The target is ADP-ribosylation factor-like protein 3, a small GTPase, here from Neoptera.

Its sequence is: MGLLSFLRKILGSKTKEVKILLLGLDNAGKTTLLKGLAKEDIEHVTPTVGFNIKTVRSQGFRLNVWDIGGQRRIREYWKKYFNEVDVLIYMIDSSDKQRFEESGYELVMLLSEEELQDVPVLIFANKQDLENAANISEIIEAFNLTMLNNRAWQIQPCSATLKEGIKEGMEWIGQTMKKK

We start from this 75-residue minibinder: MSERGRELVDSGDFDEFEADLRALGESELADRLKELFDRQFRRLDRARDERSREAIKEIIAMAAVLLERHVAARQ

Here is the predicted structure of the unmutated complex.
Amino acid sequence: MGLLSFLRKILGSKTKEVKILLLGLDNAGKTTLLKGLAKEDIEHVTPTVGFNIKTVRSQGFRLNVWDIGGQRRIREYWKKYFNEVDVLIYMIDSSDKQRFEESGYELVMLLSEEELQDVPVLIFANKQDLENAANISEIIEAFNLTMLNNRAWQIQPCSATLKEGIKEGMEWIGQTMKKK
Amino acid sequence: MSERGRELVDSGDFDEFEADLRALGESELADRLKELFDRQFRRLDRARDERSREAIKEIIAMAAVLLERHVAARQ
């Protein structure tokens, strides 16, 4: 059973499309995760001018995926993708400690958006298969995640390449969304 | 959160940190953080309910902690 089918089973029968925003710095593993979720059942969407935004629809889910960061002017264009988001997935390359500060600022900027105020956040601490990957405690401290007290959130260690920890993240999403 | 970070959250006065960031050559980050703080404090001024106010304060507090760490590390 695929990961989106598993998530759909947890959520039950619903007629409404579930909208997922999948973000993180470049090279965080977003494309690998997307392919695992969609199992190559990807509807191609041409990138909008000046952006590398992928939209995939599969099994009643809409996933919008892009590298976060970049020029300030382009950020205003991204806001149209924040409407009606059901869950945010934020990918972190656990082995790239040099970029934790950059990723932390981008996460804070993202969470400051009014359209995302009540959206549950699943943080994938990806690439845990690598020897130098930061552990969960290091990431929680570096990103100051314990300050997220008024929002449903979870950090999940994973390896998108090895398909480890992803199902646990989907289970958290399913349970959290059932309570919305 | 340090006393200085708490004062930033309470006052909403970003000017000193903005100047520090620009002096460090981080004008793009300064612009982005100023916009964040200005927006969040306007939202806080308008918010009527405790849950919304706490959510807004959460974002301000996270940003302030990261900002203080960033500036201190560059000093």

The site centers on a target helix bearing Tyr105, Val108, Met109 and Ser112. Around it lie Arg72 and Arg75, an acidic stretch from Glu113 to Asp118, and a segment from Met147 to Asn150. The binder faces it with its third and fourth helices. All the structures and binding effects we discuss are inferred by computation, and none has been observed. Each design adds one mutation to the working design, the best so far, and is compared with it.

We begin with E54R, in the binder's fourth helix, and it is predicted to bind far better. Glu54 hydrogen-bonds through its backbone to the target's Asn150, while arginine both hydrogen-bonds to that residue and lies against it. Elsewhere, the binder's Arg46 gains a salt bridge to the target's Glu114, and its Arg39 trades a bridge with Glu113 for a place beside Arg75. A long, positive side chain may suit this polar loop, though the rearrangement could also contribute. This becomes the working design.

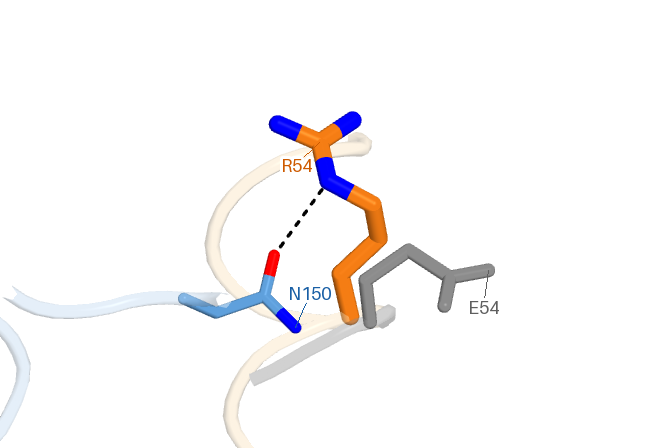
E54R beside the target's Asn150, with the old side chain gray, the new one orange and target residues blue. Here and below, any dashes link polar atoms that lie close in one sampled model; a bond that most other predictions lack is treated as absent in the text.

With E58Y, a turn along the same helix, predicted binding is about the same. Glu58 rests against the target's Met147 through Asn150 and hydrogen-bonds to Asn149 and Asn150. Tyrosine keeps most of that surface but gives up Leu148 and the hydrogen bonds. Perhaps its broad ring compensates. We keep glutamate.

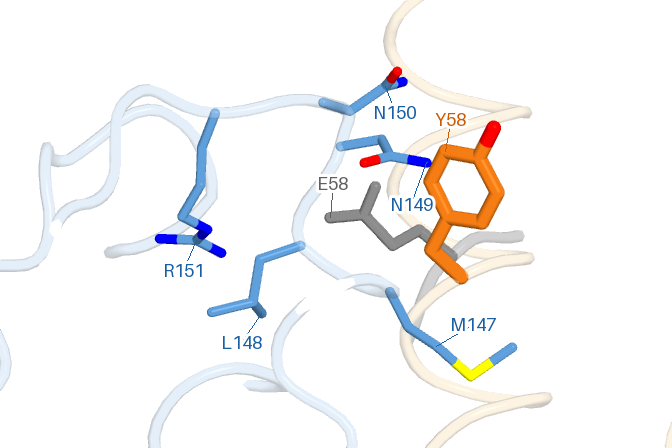
E58Y with the target's Met147 through Arg151.

R39L, in the third helix, is predicted to destabilize the complex greatly. The binder's Arg39 sits against the target's Arg75, so removing a positive charge might seem helpful. Yet the leucine design cannot be placed reliably on the target, leaving no contacts to interpret. Arginine's reach or polar tip may matter more than the repulsion.

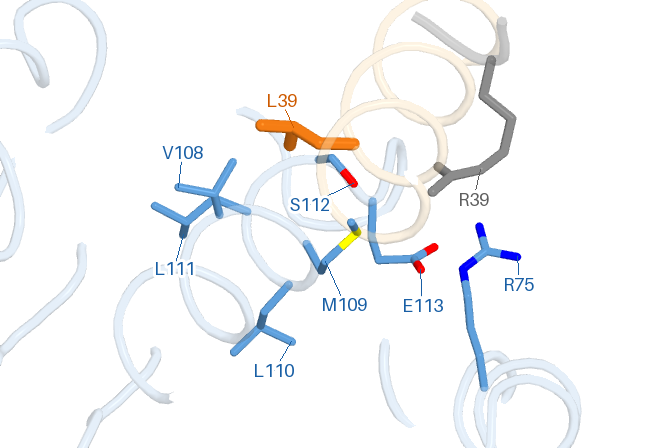
R39L, overlaid on the earlier pose, with the target's Arg75 and Val108 through Glu113.

One turn on, R43Y is predicted to bind much worse. Arg43 hydrogen-bonds to the backbone of the target's Ser112 and to Gln117, and leans on Glu114. With tyrosine, the arrangement of the complex becomes uncertain. A rigid ring probably cannot reproduce the bonds of a flexible arginine.

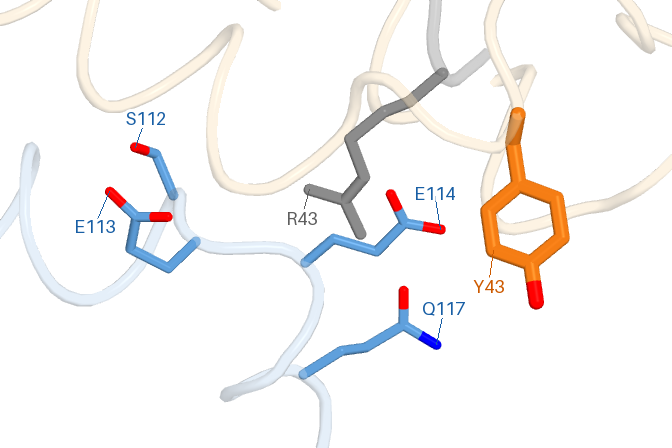
R43Y, overlaid on the earlier pose, with the target's Ser112, Glu113, Glu114 and Gln117.

For R46Y, further along the third helix, predicted binding is far weaker. Arg46 forms the salt bridge to the target's Glu114, whereas tyrosine finds no lasting partner. A neutral ring may be a poor match for this acidic edge, although one lost contact need not explain so large a drop.

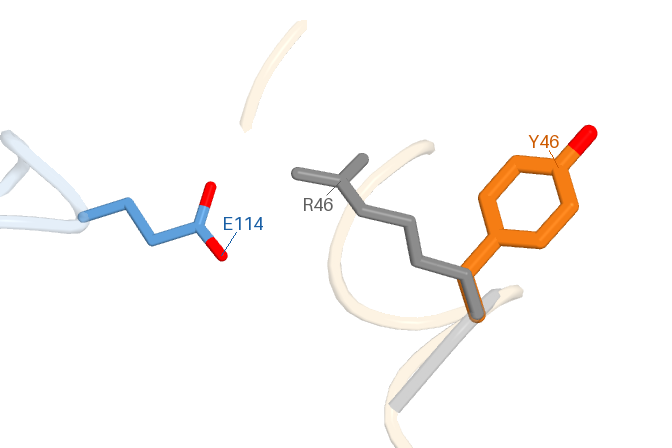
R46Y near the target's Glu114.

E28D, early in the third helix, is predicted to stabilize the complex. Glu28 only grazes the target's Gly70, Gln71 and Arg72, and the shorter aspartate just brushes Gln71. No new contact appears, and the binder's Arg69 even loses a hydrogen bond to the target's Asn144, so the contacts do not explain the gain. We carry Asp28 forward with Arg54 as the working design.

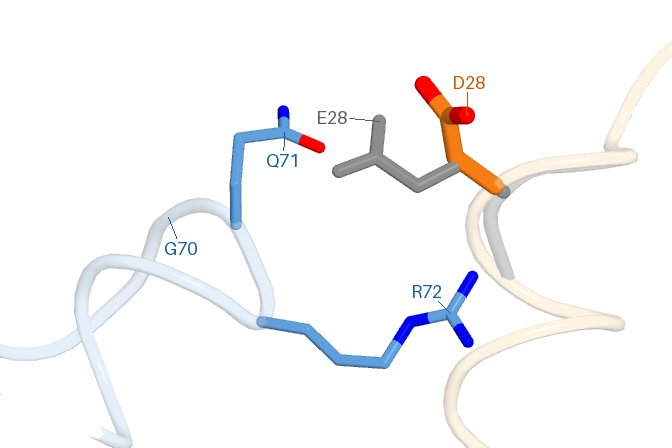
E28D with the target's Gly70, Gln71 and Arg72.

Back at position 46, R46K leaves predicted binding essentially unchanged. Lysine keeps the positive charge but does not maintain the salt bridge to the target's Glu114. So that bridge seems dispensable, and tyrosine's cost more likely reflects its bulk or lack of charge. Arginine stays.

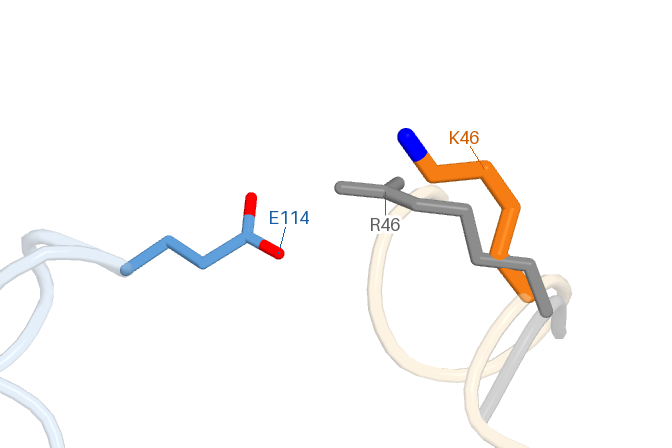
R46K near the target's Glu114.

L33Y, within the third helix, is predicted to bind worse. Leu33 nestles against the target's Tyr105 and Met109, while tyrosine reaches only Tyr105. The neighboring binder residue Arg32 also shifts from Met109 toward Tyr105. The larger ring seems to disturb the fit over this hydrophobic patch.

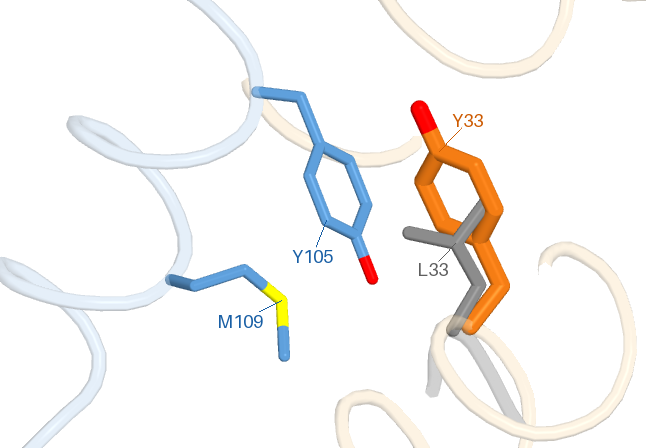
L33Y with the target's Tyr105 and Met109.

Predicted binding also weakens with E58M, in the fourth helix. Methionine touches the target's Met147, Leu148 and Asn150, but loses Asn149 and glutamate's hydrogen bonds, and the binder's Arg54 no longer bonds to Asn150. Tyrosine lost those bonds too without a penalty, so they cannot be the whole story. Perhaps this position needs either polar bonding or a broad ring, and methionine offers neither.

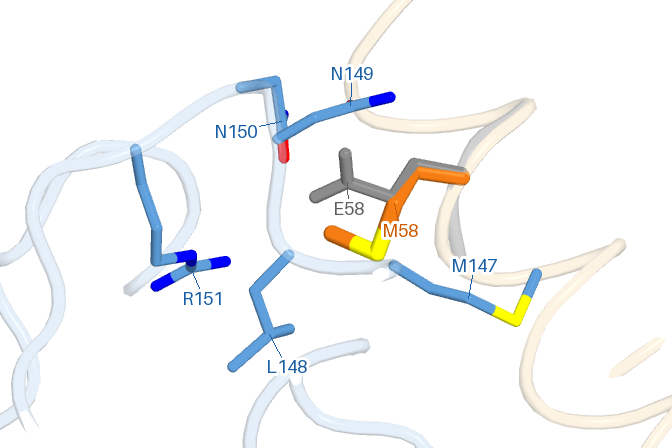
E58M with the target's Met147 through Arg151.

R43V is predicted to destabilize the complex. Valine, on the third helix, still touches the target's Glu114, but cannot hydrogen-bond to Ser112 or Gln117. With a large ring and a small branched side chain both faring badly, the likely requirement is arginine's combination of length and hydrogen-bond donors.

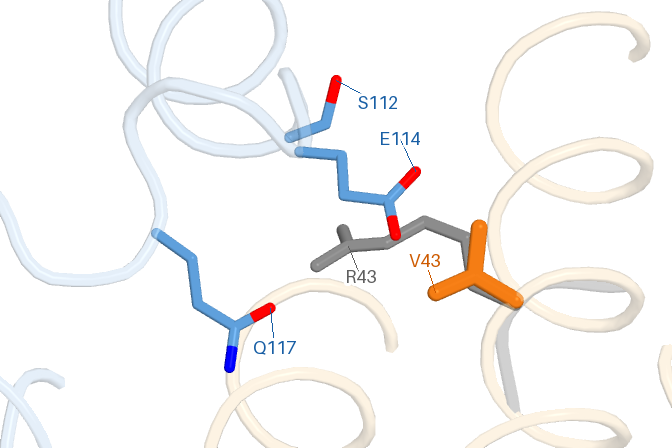
R43V with the target's Ser112, Glu114 and Gln117.

D31E adds just one methylene on the third helix, and the design is predicted to bind far worse. Asp31 skims the target's Arg72, and glutamate has no persistent contact. Farther away, the binder's Arg74 loses its salt bridge to Glu101, while its Arg69 leaves Ala142 for Glu141 and Asn144. That suggests a shift in the interface, but the size of the loss remains unexplained.

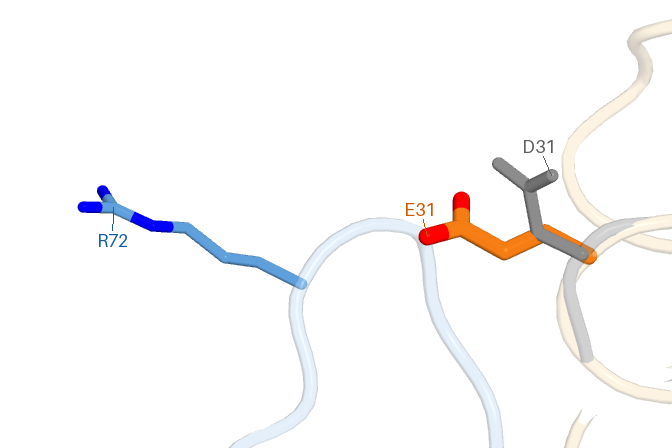
D31E near the target's Arg72.

L36V, in the middle of the third helix, makes little difference to predicted binding. Leu36 lies against the target's Met109 and Ser112, and the smaller valine retains only Met109. Keeping that hydrophobic contact may be enough. The working design retains leucine.

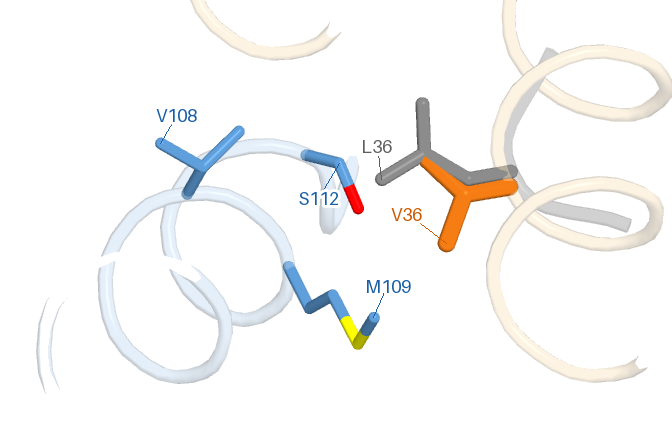
L36V with the target's Val108, Met109 and Ser112.

In the fourth helix, A55T is predicted to bind about as well as the working design. Alanine and threonine both rest against the target's Gln117, and the added hydroxyl finds no hydrogen bond on the target. There seems to be room for a slightly larger residue but no reward, so alanine stays.

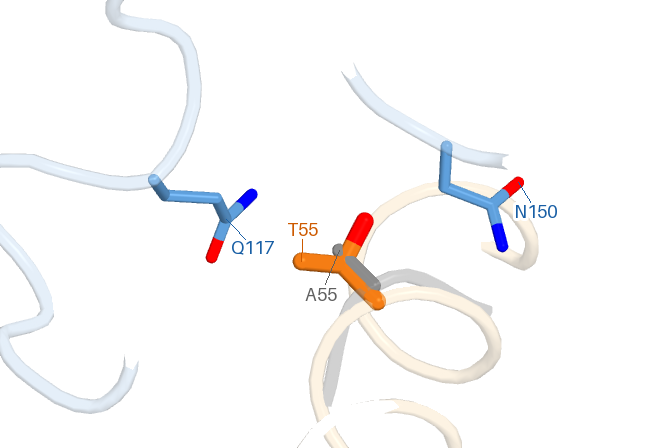
A55T with the target's Gln117 and Asn150.

With L29Y, near the start of the third helix, predicted binding is much weaker. Leu29 sits against the target's Tyr105, and the tyrosine design yields no trustworthy binding geometry. As at position 33, an aromatic ring may crowd a space that suits leucine.

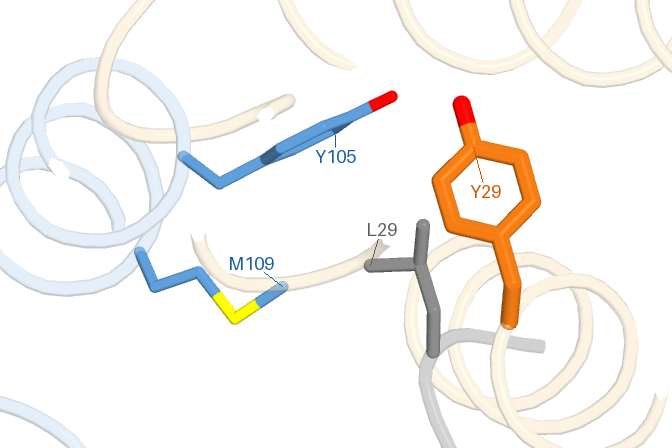
L29Y, overlaid on the earlier pose, with the target's Tyr105 and Met109.

R32Y, a turn away, is predicted to destabilize the complex severely. Arg32 makes a salt bridge with the target's Glu106 and also lies against Met109. Tyrosine cannot supply the charge, which may be the problem, but this design's placement is too uncertain to tell.

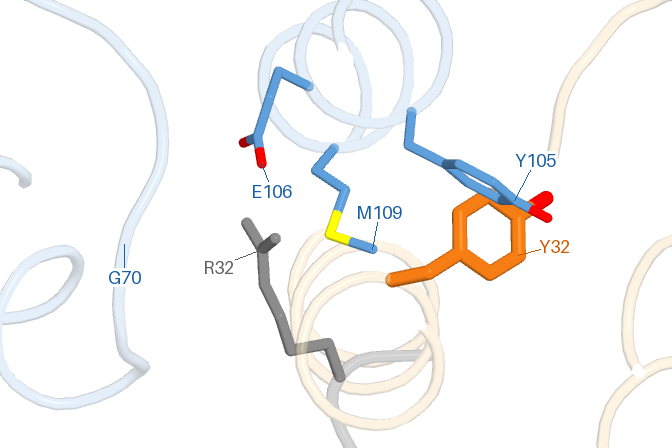
R32Y, overlaid on the earlier pose, with the target's Gly70, Tyr105, Glu106 and Met109.

For E35Q, also in the third helix, predicted binding holds about level. Glu35 forms a salt bridge with the target's Arg75, and neutral glutamine keeps no regular contact. The bridge apparently adds little, perhaps because water competes for both charges. We keep glutamate.

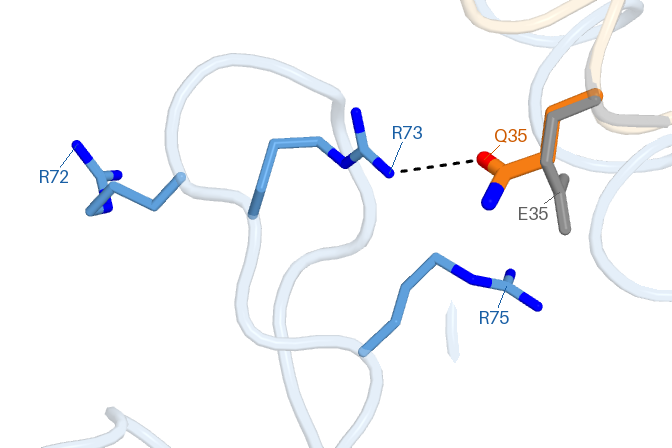
E35Q with the target's Arg72, Arg73 and Arg75.

The best design overall carries E54R and E28D. It is predicted to bind far better than the starting design, and its interface is modelled with confidence.

Its sequence is: MSERGRELVDSGDFDEFEADLRALGESDLADRLKELFDRQFRRLDRARDERSRRAIKEIIAMAAVLLERHVAARQ

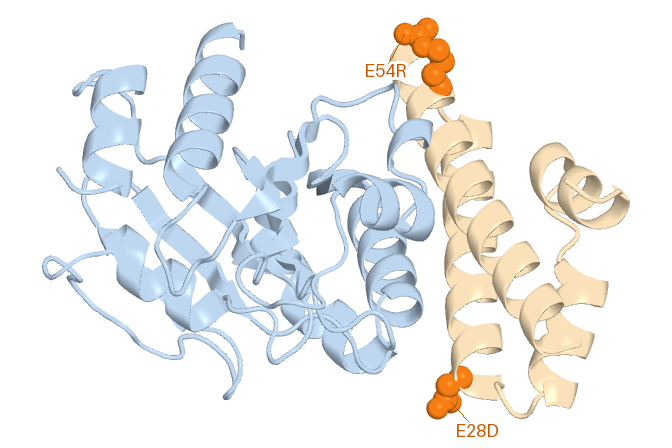
The final complex, with the target pale blue, the binder pale orange and the mutated side chains as orange spheres.

So what does this target want? On the hydrophobic patch around its Tyr105 and Met109, the predictions favor leucine over tyrosine at binder positions 29 and 33, with leucine or valine at 36. The binder's Ile59, Met62 and Leu66 extend that nonpolar surface, though they are untested here.

Around the patch, the predictions favor long, positive side chains on the binder: Arg32 facing the target's Glu106, Arg39 and Arg43 at Ser112, arginine or lysine at 46 near Glu114, and Arg54 at Asn150. Against the target's Met147 to Asn150, position 58 takes glutamate or tyrosine better than methionine. At the fringe, aspartate is favored over glutamate at both 28 and 31, for reasons the contacts leave open, while 35 and 55 tolerate conservative changes.

The main things to avoid, by these predictions, are tyrosine at 29, 32, 33, 43 or 46, and short hydrophobic replacements for Arg39 or Arg43. Be wary, too, of judging a residue by its charge pairing alone: the salt bridges at 35 and 46 can go with little predicted cost, while the arginine that sits beside another arginine is one to keep.